Student: Which surface of the target does this minibinder cover?

Tutor: It covers a mostly helical face, rich in aromatic and aliphatic side chains, on a PX domain-containing protein from Phytophthora infestans. All structures and binding changes here are computed, not measured.

Student: The target sequence is: MSTLQPLQHLTPVPLEPTLSSKAAAPISFLETIDRIEINHTIVRHDVVYYAVDVFLLHHTSRIPTHNTPTANASRPDYQVLHRFSQFADLRYQAWIYAQRKHEDGHICKYCSKYMHFILYSLSQPSMYVKLVTSVERRKKVLKKFCNAFVDMARSSKMEPHSREAMCDSCQAIPHLVESFLRG

The 73-residue binder starts as: DRLRFRDGRRVARLPDGRPVRARLLEFDGRRAVVVTVSDSLYTVHLPRDATAEQAEQAVDRAVRLVAELEASR

A model of the two together, with the target as the first chain:
Amino acid sequence: MSTLQPLQHLTPVPLEPTLSSKAAAPISFLETIDRIEINHTIVRHDVVYYAVDVFLLHHTSRIPTHNTPTANASRPDYQVLHRFSQFADLRYQAWIYAQRKHEDGHICKYCSKYMHFILYSLSQPSMYVKLVTSVERRKKVLKKFCNAFVDMARSSKMEPHSREAMCDSCQAIPHLVESFLRG
Amino acid sequence: DRLRFRDGRRVARLPDGRPVRARLLEFDGRRAVVVTVSDSLYTVHLPRDATAEQAEQAVDRAVRLVAELEASR
Repeated sequence: MSTLQPLQHLTPVPLEPTLSSKAAAPISFLETIDRIEINHTIVRHDVVYYAVDVFLLHHTSRIPTHNTPTANASRPDYQVLHRFSQFADLRYQAWIYAQRKHEDGHICKYCSKYMHFILYSLSQPSMYVKLVTSVERRKKVLKKFCNAFVDMARSSKMEPHSREAMCDSCQAIPHLVESFLRG
Repeated sequence: DRLRFRDGRRVARLPDGRPVRARLLEFDGRRAVVVTVSDSLYTVHLPRDATAEQAEQAVDRAVRLVAELEASR
């Protein structure tokens, strides 16, 4: 039986920017994200799912500069459900790509940011957080984790004159983050 | 920054057969033990002044701790 998957988006014909890396498209998507909020959970079959609310940047019209959009974007543009282990898997997959050896043993700045976060940040989906903290605390940790991962994933575009070139291995990381946030 | 993996890996197995893998690494002038089981990643930090013997003991302790945590799940 041949069926189209109902949730599969047709990839639009890309009006590809002149970016030189395979990570250009997912980074462009991540740059549209204003913030992520995690305010609610849903329990299914005794498993807690976190509602990942994605708020996208919206361009204001050309109306005078004092007519900025209200800061009260209380409704997310969309939502993705993830259980704790899916956040932990994102962290693990990012680690795999970030820690792969570079040819001379030096880590590019892009990978270095991820490794610093994964090794040393308290705001991540660690076993300690899962086992020792409340669901309310976990929501706050996971919110910070997601926003940090987005910021790091798109950071190479924020400093175009920087030596933060992405290595071949870490070009997968923006794809991992985009996929996670699109569900 | 420079990443170095020190010495060989340690591998233990849970009762269900899943491997617990630990490696000592040095990154940005600090050492840490990274332990993986399935898709779970654990980190354990070492004092800056840890000796090589203390670092090896930390690897062994990390493997045991992670194995206990995973077995209790």

What does T43L do in the binder's fifth strand?

Tutor: It is predicted to diminish binding sharply. Threonine rests against target L119, whereas leucine leaves the binder without a reliable placement. The site may lack room for a larger side chain, but there are no dependable new contacts to confirm that.

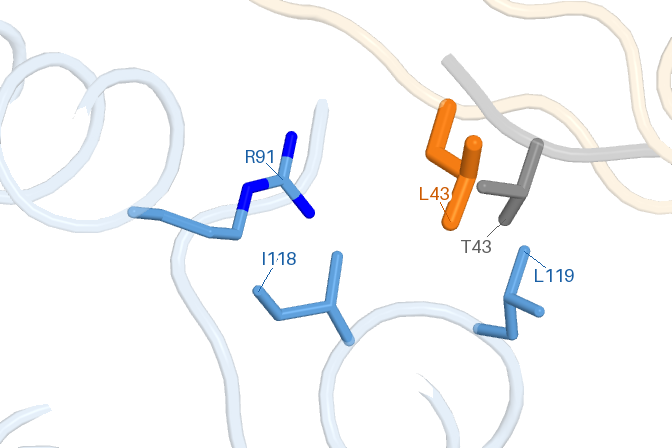
T43L, with the old side chain gray, the new one orange, and target R91, I118 and L119 blue. Only one of the repeated predictions is pictured each time, with dashes for its possible hydrogen bonds; some don't hold up in repeat predictions, and the text doesn't count them.

Student: What about D39Y/S40Y, where a loop enters that strand?

Tutor: The pair is expected to help and becomes the baseline. Binder Y39 keeps the contact with target Y92 and lies against target D89, removing a close pairing of negative charges. Binder Y40 reaches target S85, A88 and M127, where serine has no steady partner. Either change could supply the gain.

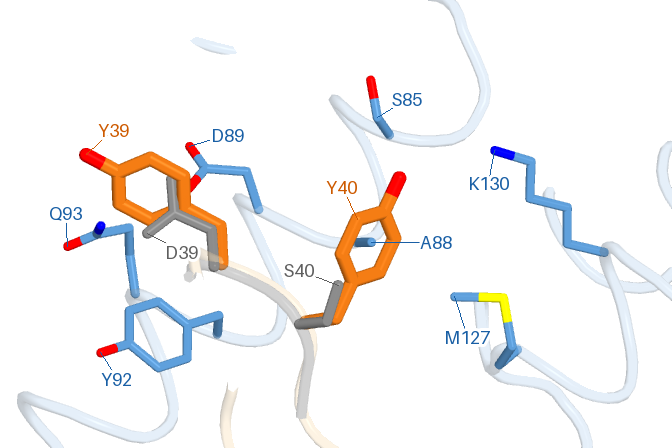
D39Y/S40Y, with target residues including S85, A88, D89, Y92 and M127.

Student: And L25H in the third strand?

Tutor: It is predicted to destabilize the complex greatly. Both side chains meet target W95, but binder D1 and L3 lose their hydrogen bonds to target I107, S112 and G105. Polar histidine may suit this hydrophobic spot poorly and shift the binder.

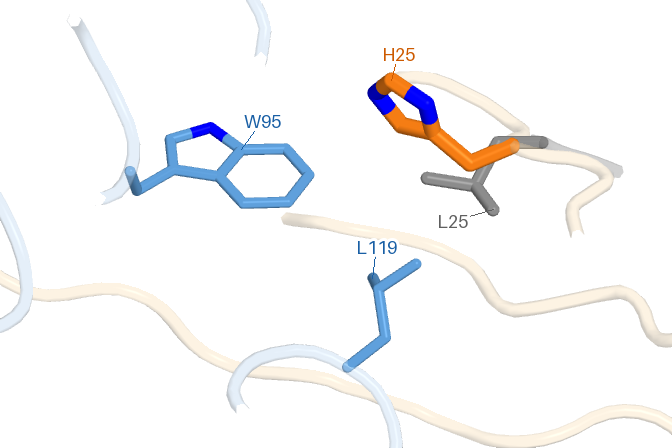
L25H beside target W95 and L119.

Student: How does D1L fare at the binder's N-terminus?

Tutor: Predicted binding is about the same, so the baseline stays. Leucine gives up the hydrogen bonds to target I107 and S112, while binder R23 gains one to target Q99. The terminal bonds seem dispensable, or at least replaceable.

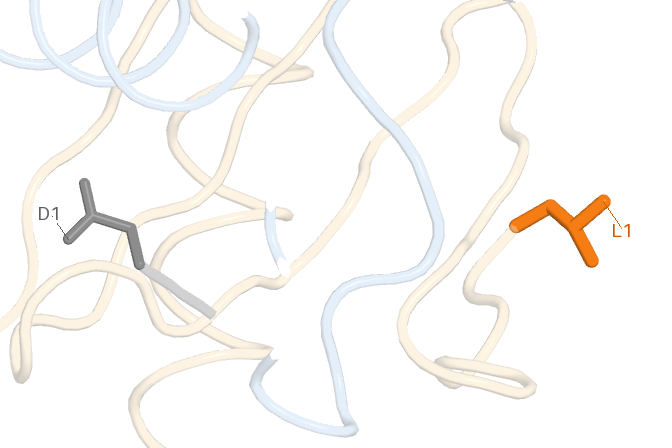
D1L, with the old binder laid onto the new pose.

Student: What happens with the loop charge reversal D28K?

Tutor: It is expected neither to help nor to hurt, and is not kept. Aspartate and lysine both lie against target H116, suggesting that this contact cares little about the sign of the charge.

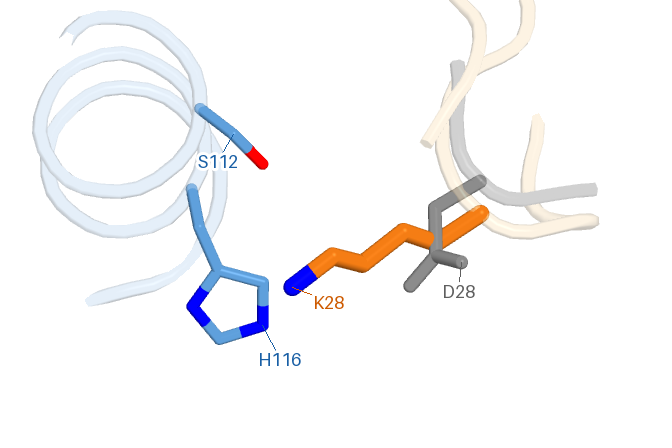
D28K near target S112 and H116.

Student: And Y40F, which removes a hydroxyl?

Tutor: The predicted stability of the complex hardly changes, and tyrosine stays. Phenylalanine meets the same target residues, S85, A88 and M127, so the ring appears sufficient in this baseline.

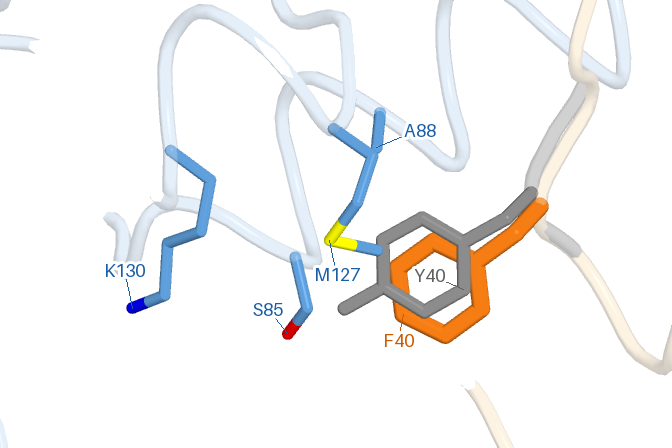
Y40F with target S85, A88, M127 and K130.

Student: What does R23S/S38V do, in the third strand and a loop?

Tutor: This variant is expected to hurt. Binder position 23 loses its glancing contact with target Q99, while position 38 only grazes target Y92 with either side chain. Binder L41 also trades target Y92 for I118. These small shifts don't clearly explain the loss, and neither mutation can be singled out.

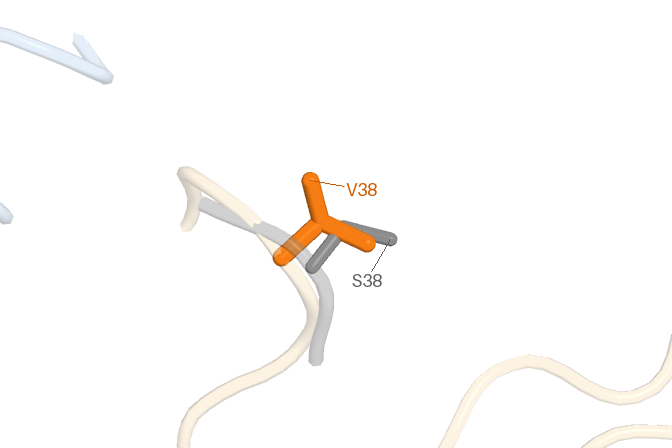
The S38V mutation in close-up.

Student: How about F27T in the third strand?

Tutor: A large loss of binding is predicted. The phenylalanine spans target I107, S112, M115, H116, L119 and Y120, while threonine retains only H116 and Y120. The backbone hydrogen bond to target Y120 disappears, as do the bonds from binder D1 and L3. A small polar side chain probably cannot replace the ring as an anchor on this helix.

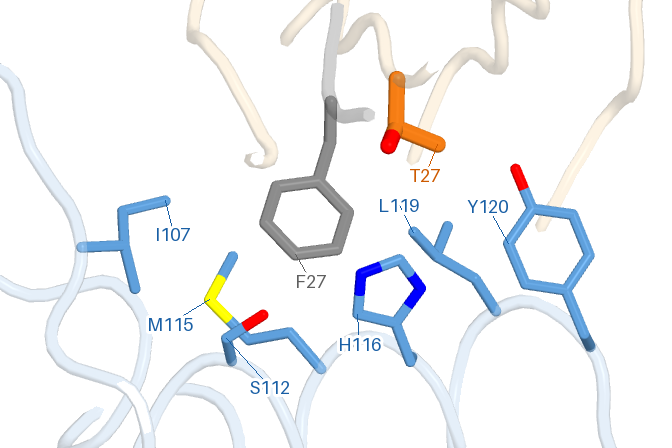
F27T with target I107, S112, M115, H116, L119 and Y120.

Student: And L69I in the binder's helix?

Tutor: It is predicted to boost binding and joins the baseline. Leucine has no steady target contact, while isoleucine brushes target M127 and L131. Binder Y40 now reaches target F84, and binder L41 moves from target Y92 to I118. The benefit may be indirect, although that L41 shift also occurs in variants that don't improve.

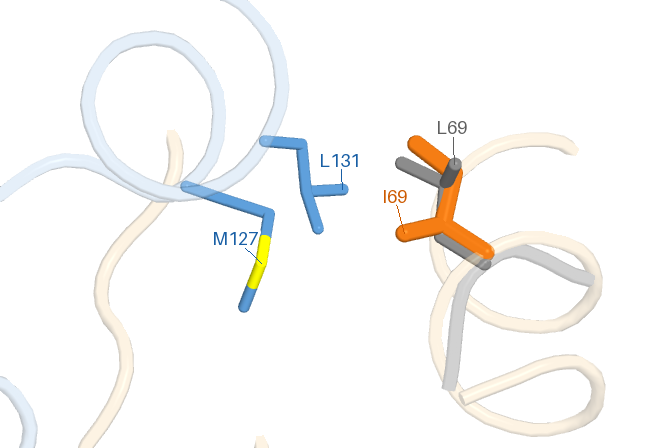
L69I near target M127 and L131.

Student: What follows from Y40G?

Tutor: It is expected to hurt badly. In this baseline, tyrosine sits against target F84, A88 and M127 and hydrogen-bonds to K130, whereas glycine merely skims target Y92. Binder Y39, L41 and T43 lose contacts too. Glycine probably leaves a gap and may loosen the strand.

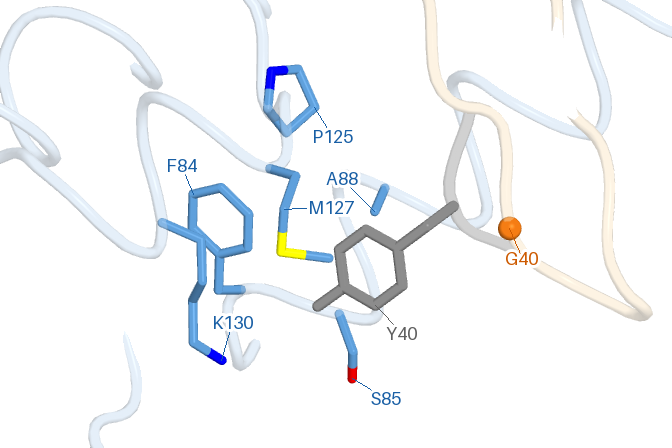
Y40G with target residues including F84, A88, M127 and K130.

Student: What about S38T/L41M, in the loop and fifth strand?

Tutor: Together they are predicted to destabilize the complex substantially. Binder position 38 still just grazes target Y92. Methionine keeps the backbone hydrogen bond to target R91 and the contacts with W95 and I118, but its packing moves from R91 to Y92. Binder T43 also loses target L119. This variant alone cannot separate the two mutations.

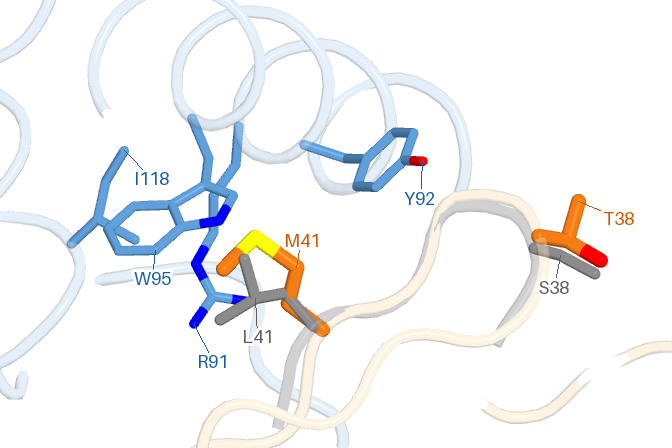
S38T/L41M with target R91, Y92, W95 and I118.

Student: And L41M by itself?

Tutor: It is predicted to diminish binding steeply, so it could account for the pair's result. Methionine keeps leucine's target neighbors R91, W95 and I118 and adds Y92, but here the backbone bond to R91 is lost. Both methionine variants part binder T43 from target L119, suggesting that branched leucine seats the strand better than a longer, flexible chain.

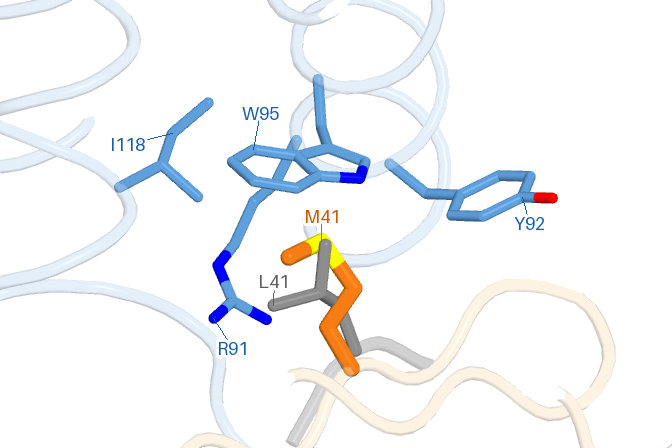
L41M among target R91, Y92, W95 and I118.

Student: How does the loop mutation Y39Q turn out?

Tutor: It is predicted to stabilize the complex and is carried forward. Tyrosine lies against target S85 and D89, and glutamine against A88 and D89. Both avoid the original aspartate's negative charge. The slimmer glutamine may fit better, though the contacts don't settle why.

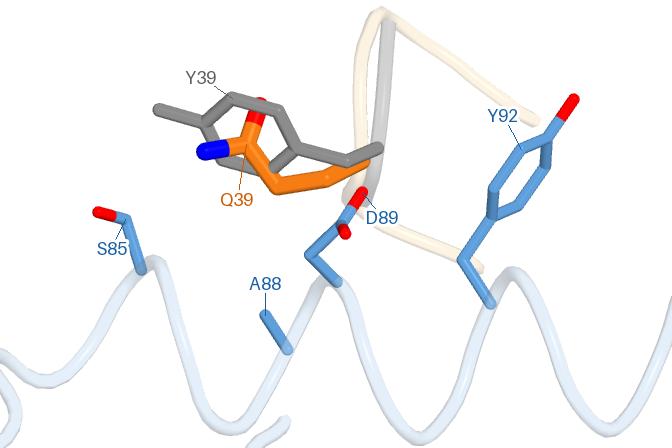
Y39Q with target S85, A88, D89 and Y92.

Student: What does F5Y/R30E do, in the first and fourth strands?

Tutor: It is expected to hurt considerably. Binder position 5 trades packing against target Q99 for a hydrogen bond to its backbone and a contact with K101. Binder position 30 trades packing against target Y120 for a hydrogen bond, and binder L3 loses target Q99. New hydrogen bonds must compete with water and may not repay the lost packing, but the blame cannot be assigned to either mutation.

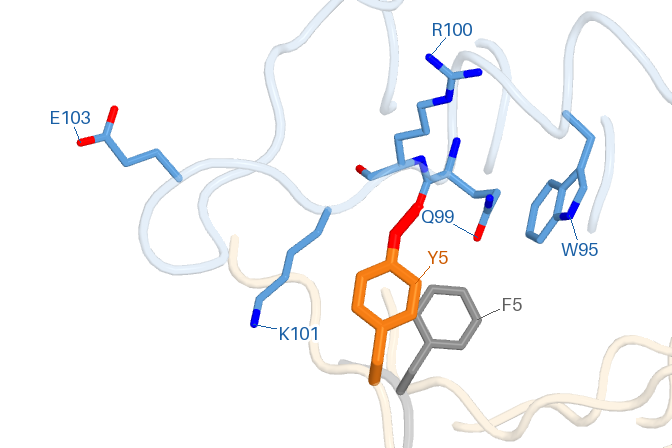
F5Y with target W95, Q99, R100, K101 and E103.

Student: And R30L?

Tutor: That is predicted to diminish binding. Leucine keeps arginine's contact with target Y120 and adds L119. Elsewhere, binder D28 gains a hydrogen bond to target H116, and binder R2 loses target G105. The contacts offer no clear explanation, although arginine's length or charge may matter.

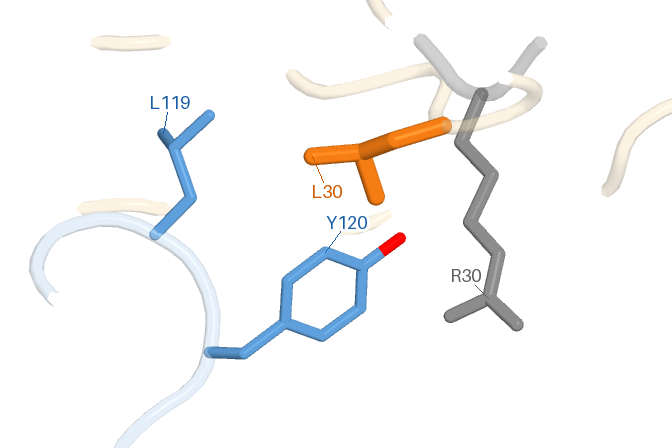
R30L beside target L119 and Y120.

Student: What does Y40G do with Q39 in the baseline?

Tutor: It is again predicted to destabilize the complex severely. Tyrosine's contacts with target F84, S85, A88, M127 and K130 vanish, including the K130 hydrogen bond, and glycine finds no steady partner. Binder Q39 also loses target A88. The ring seems important with either neighbor.

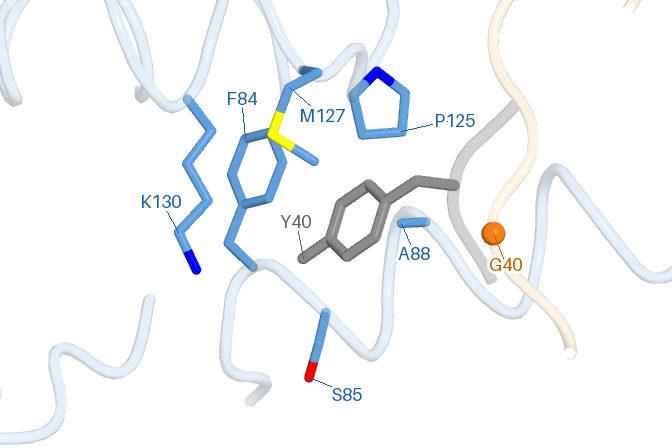
Y40G with target F84, S85, A88, P125, M127 and K130.

Student: Which design is best overall?

Tutor: The one carrying D39Q/S40Y/L69I relative to the start. It is predicted to bind far better, with a confidently modelled interface. Its sequence is: DRLRFRDGRRVARLPDGRPVRARLLEFDGRRAVVVTVSQYLYTVHLPRDATAEQAEQAVDRAVRLVAEIEASR

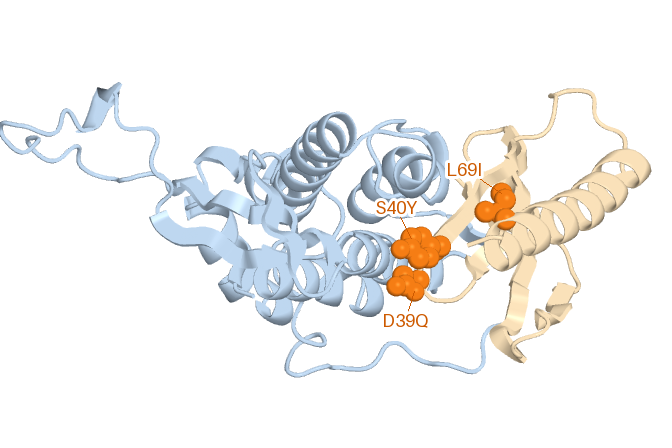
The whole final complex, with the target pale blue, the binder pale orange, and side chains that differ from the start as orange spheres.

Student: So what does this target want from a binder?

Tutor: The predictions favor aromatic anchors at binder position 27, across the target helix from S112 to Y120, and at position 40, against target A88 and M127. They also favor leucines at binder positions 25 and 41 beside target W95, and a compact threonine at 43 beside target L119.

Around that core, they prefer neutral glutamine at binder position 39 near target D89, arginine at 30 and isoleucine at 69, while positions 1 and 28 tolerate the mutations tried. They argue against removing either anchoring ring, putting histidine at 25, methionine at 41 or leucine at 43, and assuming that extra contacts mean a better fit.